Substitutions in a minibinder against rubrerythrin

The target is bacterial rubrerythrin: MNIMADEHKGMTKALSTALKMEKDGMTFYKEAGKKTKNPLGKKMFLSFVEDEKRHYDMISALAKGMNIDKELKQAGSAERIRTIFEEAGKEMDTRLGSDLGDTEALRFAVSMEDKGYHFYQDSAVQAKDAGEKALFEKLAREESRHHEILENALNYLEKSGEWFLWEEGGPIEGG

The starting design is a helical minibinder of 79 residues: LKKELMEMVANVSNKKEAEAALERVQKELAKRAAGGSEEFKRRARRAERRAREIVRDGDGSTLALFQAAFLLLLPILNE

The site is mostly helical. The target's L40, M44, I149, A153 and Y156 offer a hydrophobic surface, flanked by charged residues such as E50, D51, R145 and E148. The binder lays helix 4 across it, with helices 1 and 3 alongside. All structures and binding effects here are computed and would need experimental confirmation.

The first candidate is A10->M, in binder helix 1, where alanine rests against the target's L40. With this substitution, predicted binding holds steady. Methionine also reaches the target's P39, but the extra contact seems to add little, and alanine stays.

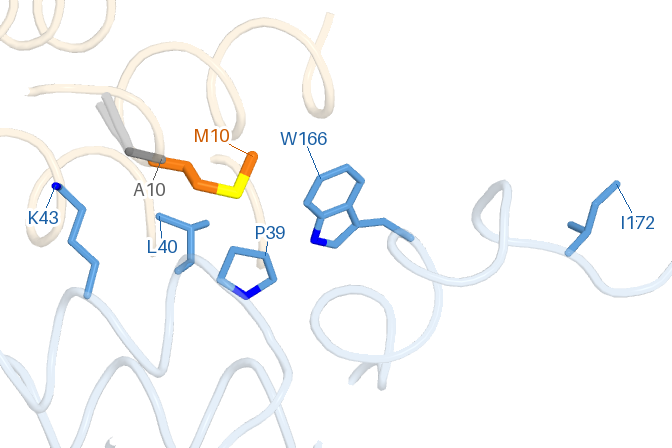
A10->M near the target's P39 and L40, with the old side chain gray, the new one orange and target residues blue. These views use one predicted model apiece and draw its polar contacts as dashes; a bond that most other predictions lack is treated as absent in the text.

M6->R replaces a helix 1 methionine that touches the target's W166. In the best design so far, it seems inconsequential for predicted binding and is not kept. Arginine only grazes the target's L40, suggesting that the W166 contact is dispensable.

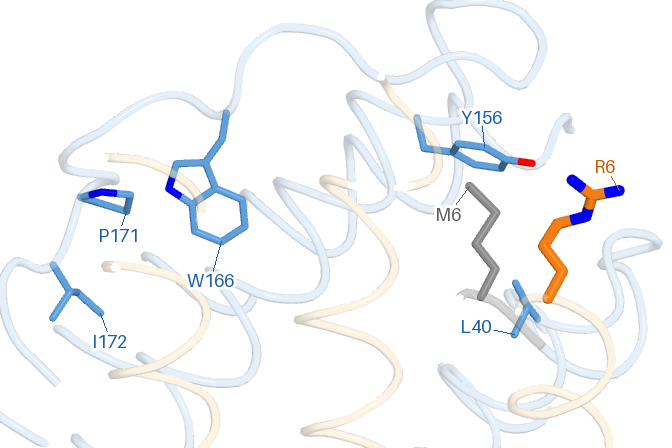
M6->R with the target's L40, Y156 and W166.

In K3->R + F66->M, the helix 1 lysine brushes the target's tail, while the helix 4 phenylalanine lies against its K43, M44 and S47. This form is predicted to perform far worse than the best design so far. Arginine makes only faint contacts, methionine misses M44, and the binder's F70 loses the target's A153. Losing the ring's broad packing surface is the likelier cause, though neither substitution is tried alone.

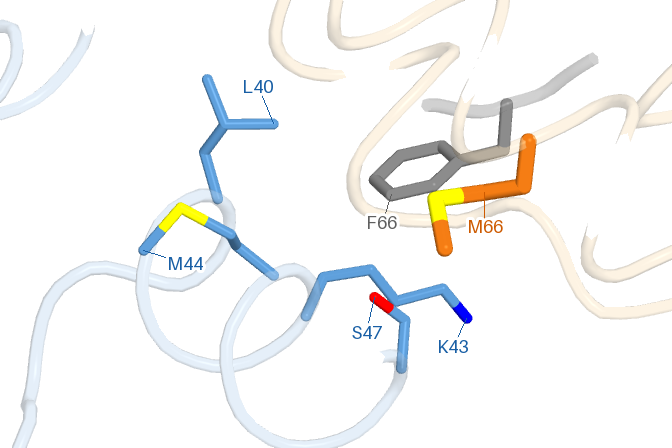
F66->M with the target's L40, K43, M44 and S47.

I54->P + G58->Y alters helix 3, where isoleucine leans on the target's R145 and glycine has no lasting contact. With this pair, modelled binding weakens. Proline still touches R145, and tyrosine meets the target's R54 and hydrogen-bonds to its E142, but the binder's F70 and L74 both lose A153. Proline may distort the helix enough to outweigh the gains.

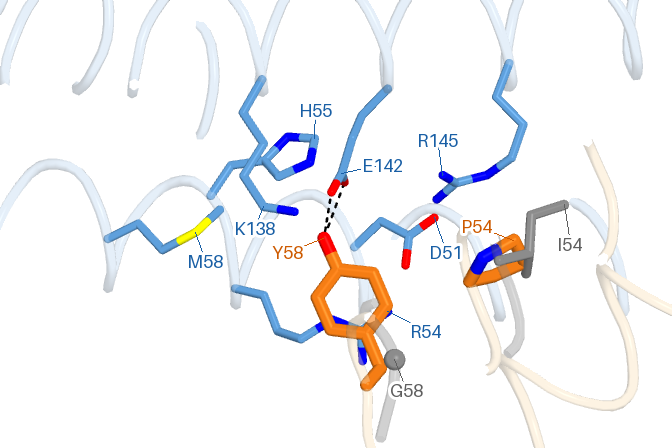
I54->P + G58->Y near the target's R54, E142 and R145, with the old binder laid onto the new pose.

A10->M + I54->W enlarges the residues facing the target's L40 and R145. The pair appears strongly unfavorable to predicted binding, and the binder cannot be reliably placed. Since A10->M alone is harmless, suspicion falls on tryptophan, which may be too bulky here.

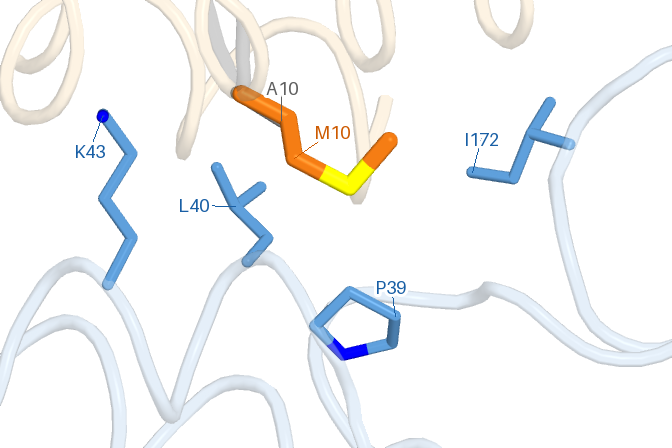
A10->M with the target's P39, L40 and K43.

M6->E + R45->K changes the methionine touching the target's W166 and a helix 3 arginine that stays clear of the target. This form is computed to be on a par with the best design so far and is set aside. Glutamate skims the target's L40, Y156 and F164, and lysine makes no lasting contact. Position 6 seems to tolerate either charge.

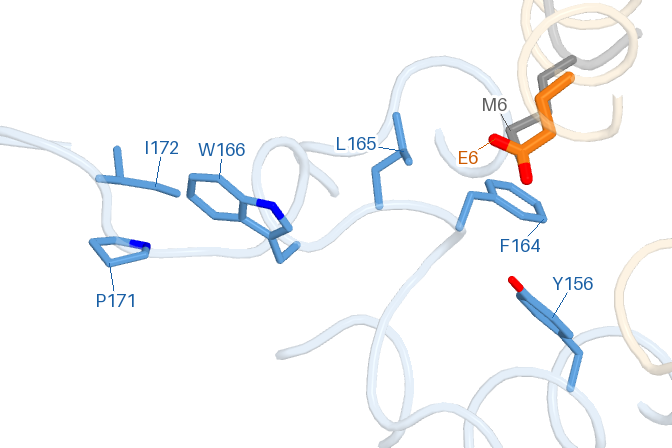
M6->E with the target's Y156, F164 and W166.

In V12->I + Q67->L, the loop valine hydrogen-bonds through its backbone to the target's K43, and the helix 4 glutamine bonds to its S47 and D51. With both substitutions, predicted binding weakens. Isoleucine keeps the backbone bond, while leucine trades hydrogen bonds for packing against the target's S47, F48 and I149. Either substitution could be responsible.

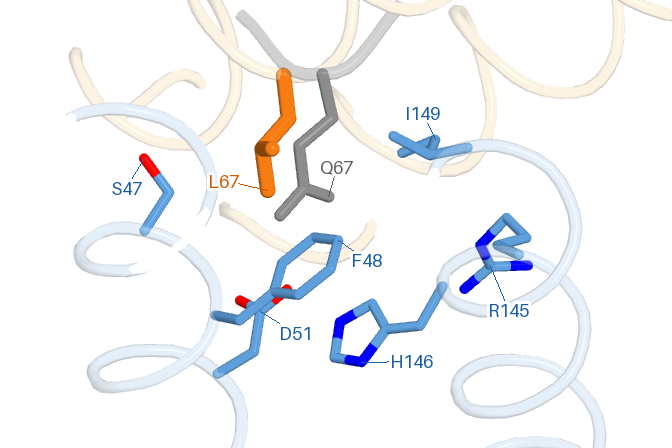
Q67->L with the target's S47, F48, D51 and I149.

L63->E replaces a helix 4 leucine lying against the target's S47 and E50. It proves favorable to predicted binding, and this candidate becomes the best design so far. Glutamate still touches E50, and the binder's L73 gains contact with the target's L40. The new charge sits near the target's acidic E50 and D51, which should repel it, so the contacts do not readily explain the gain.

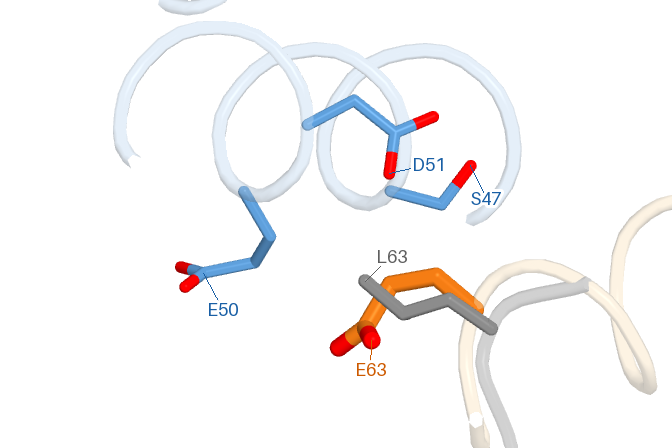
L63->E with the target's S47, E50 and D51.

In R50->N + T62->P, the helix 3 arginine forms a salt bridge with the target's E148, and the helix 4 threonine has no lasting contact. This form is predicted to outperform the best design so far, and both substitutions join E63. Asparagine hydrogen-bonds to E148 and touches the target's R145. The binder settles differently, with its E53 and D57 forming salt bridges to the target's R145 and K138, and its E63 escaping the charge of E50. The smaller, neutral asparagine may permit this fit, while proline, still out of contact, may steady the start of helix 4. Their shares cannot be separated.

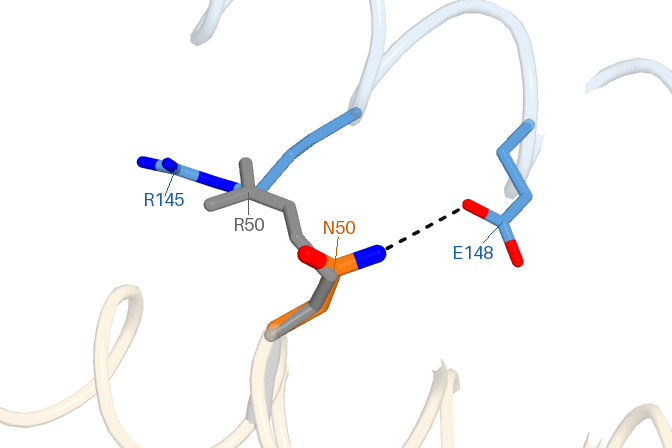
R50->N with the target's R145 and E148, the old binder laid onto the new pose.

S13->D + I54->M changes a loop serine away from the interface and the isoleucine against the target's R145. With this pair, modelled binding weakens sharply. Aspartate stays out of contact and methionine extends to the target's I149, but the binder's M6 and F66 lose their hold on L40, and its N50 leaves R145. Position 54 may need isoleucine's compact shape, though aspartate could also disturb the loop.

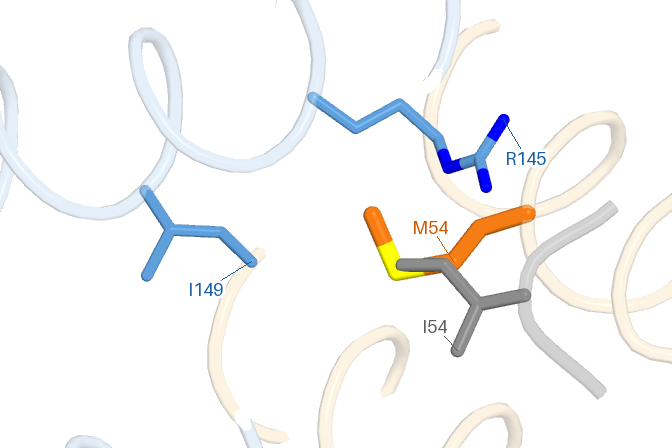
I54->M with the target's R145 and I149.

A10->E + Q67->L replaces the alanine against the target's L40 and the glutamine that bonds to its S47 and D51 and now also touches F48 and I149. The pair seems highly unfavorable to predicted binding, and no dependable arrangement of the complex emerges. A charge pressed against hydrophobic L40 is a plausible cause, although this pair alone cannot establish that.

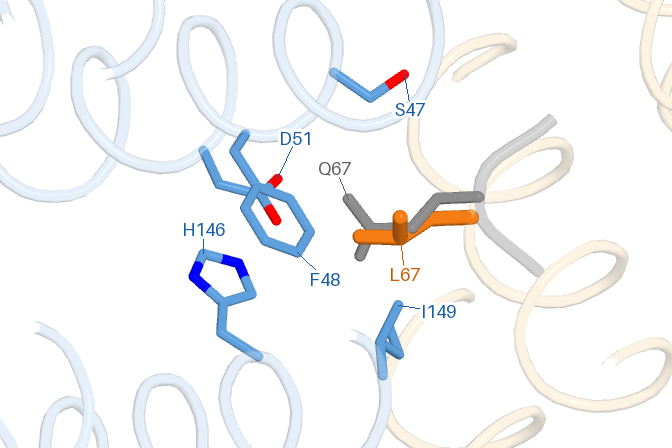
Q67->L with the target's S47, F48, D51 and I149.

Q67->N + N78->M changes that glutamine and a helix 4 asparagine, which hydrogen-bonds to the target's N155 and the backbone of its N152 and Y156. This form is computed to perform worse than the best design so far. The shorter N67 keeps its hydrogen bonds but misses F48, and M78 merely rests on Y156. The binder also moves, breaking its D57 salt bridge to the target's K138 and forming one to R141. The lost hydrogen bonds at position 78 may account for part of the decline.

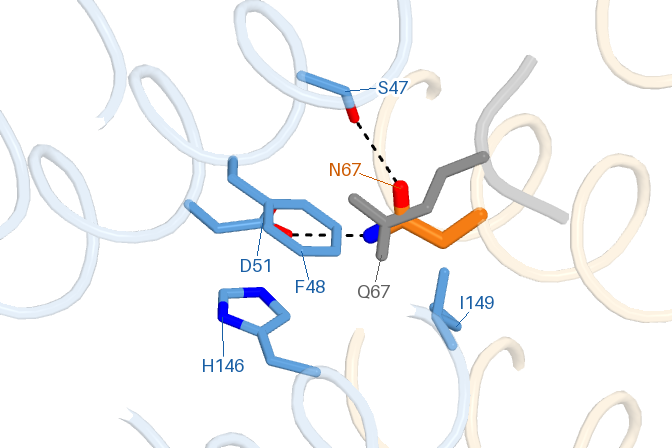
Q67->N with the target's S47, F48, D51 and I149.

In K3->Y + L71->R, the lysine now has no lasting contact, and the helix 4 leucine sits against the target's I149. With these substitutions, predicted binding weakens. Tyrosine reaches the target's P171, and arginine gains a salt bridge to its E148 and a hydrogen bond to N152. However, position 71 leaves I149, and the binder's D57 loses K138. The new polar contacts may be poor compensation for leucine's hydrophobic fit.

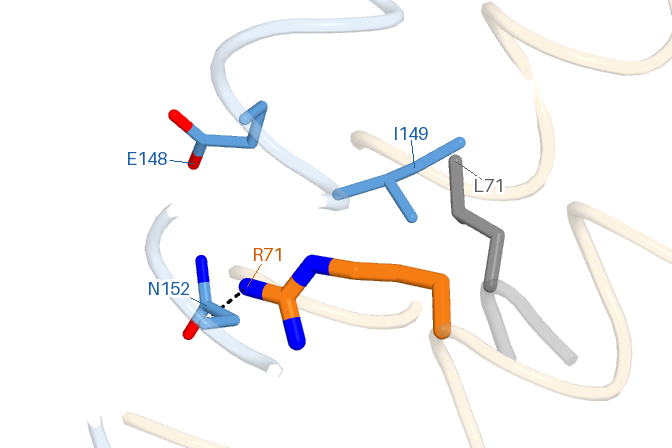
L71->R with the target's E148, I149 and N152.

Q67->L by itself replaces the glutamine bonded to the target's S47 and D51. It appears inconsequential for predicted binding, so glutamine stays. Leucine's packing against the target's S47, F48 and I149 seems to offset the lost bonds. This points to A10->E as the main liability in that earlier pair. It also casts suspicion on V12->I, though that was tried in an older design.

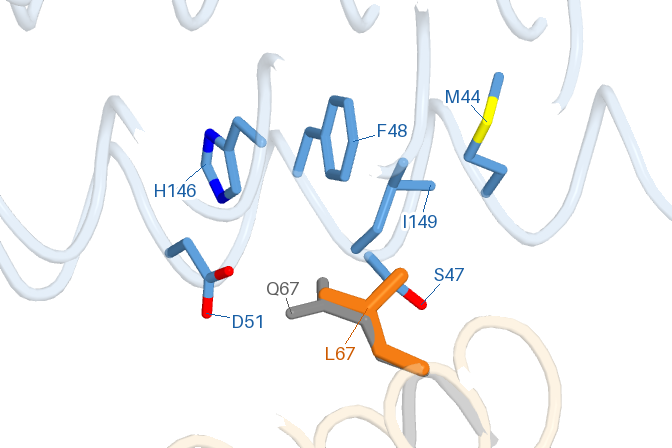
Q67->L with the target's S47, F48, D51 and I149.

D57->Q neutralizes a helix 3 aspartate that forms salt bridges with the target's K138 and R145 but also lies near its acidic E142. This form is predicted to match the best design so far and is not adopted. The binder repositions, glutamine makes only glancing contacts, and the salt bridge from the binder's E53 to R145 disappears too. Lost attraction may be balanced by relief from repulsion and by the binder's I54 reaching the target's I149.

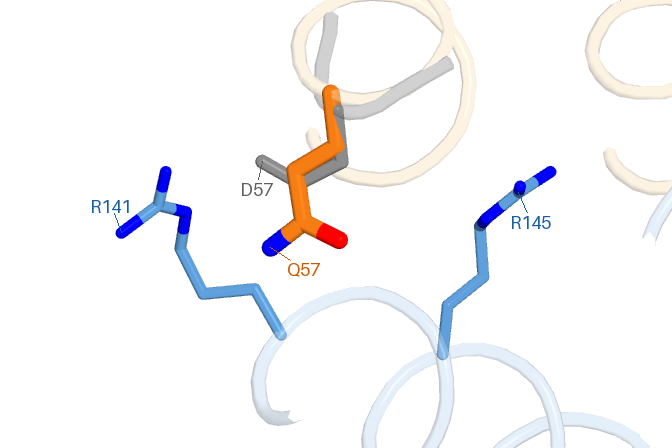
D57->Q with the target's R141 and R145, the old binder laid onto the new pose.

L74->Y replaces a helix 4 leucine nestled among the target's I149, N152 and A153. With tyrosine here, modelled binding weakens greatly. The ring touches N152 and Y156 but misses I149 and A153. The binder's L71 also loses I149, and its N78 loses the bond to the N152 backbone. Tyrosine is probably too large for the space and unsettles its neighbors.

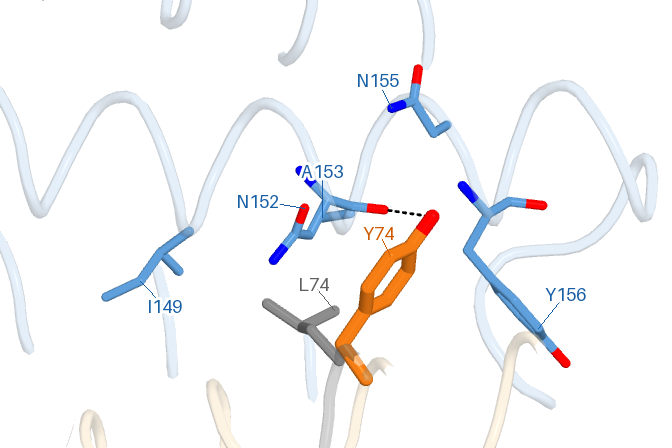
L74->Y with the target's I149, N152, A153 and Y156.

The best design overall carries R50->N + T62->P + L63->E and is predicted to bind far better than the start, with a confidently modelled interface: LKKELMEMVANVSNKKEAEAALERVQKELAKRAAGGSEEFKRRARRAERNAREIVRDGDGSPEALFQAAFLLLLPILNE

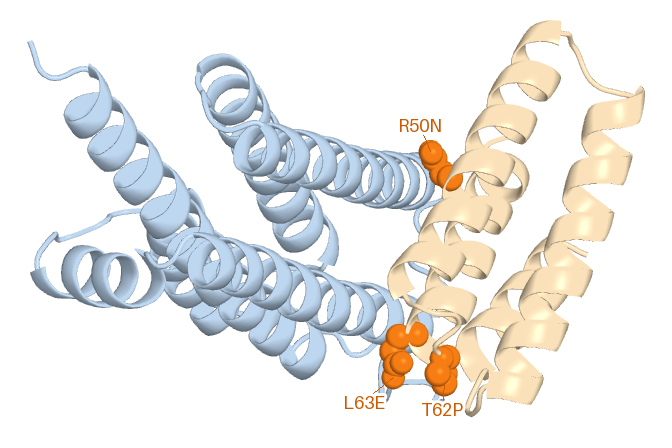
The final complex, with the target pale blue, the binder pale orange and side chains that differ from the start as orange spheres.

For this target, the predictions favor a hydrophobic face on binder helix 4. The aromatic F66 and F70 cover the target's L40 and M44, while leucines 71, 74 and 77 follow its I149, A153 and Y156. Leucine 74 has the clearest support, and the binder's N78 finishes this face with hydrogen bonds. Position 67 accepts glutamine or leucine, and position 10 accepts alanine or methionine against the target's L40.

Around that core, the predictions favor glutamate at binder position 63, asparagine 50 together with proline 62, and keeping isoleucine 54 against the target's R145. Position 6 is tolerant, and the salt bridges of D57 appear optional. Tyrosine at 74 is best avoided, as, on evidence from paired substitutions, are charges at 10 or 71, proline or larger residues at 54, and methionine at 66 or 78. Preserving the fit of the core appears to matter more than adding contacts at its edges.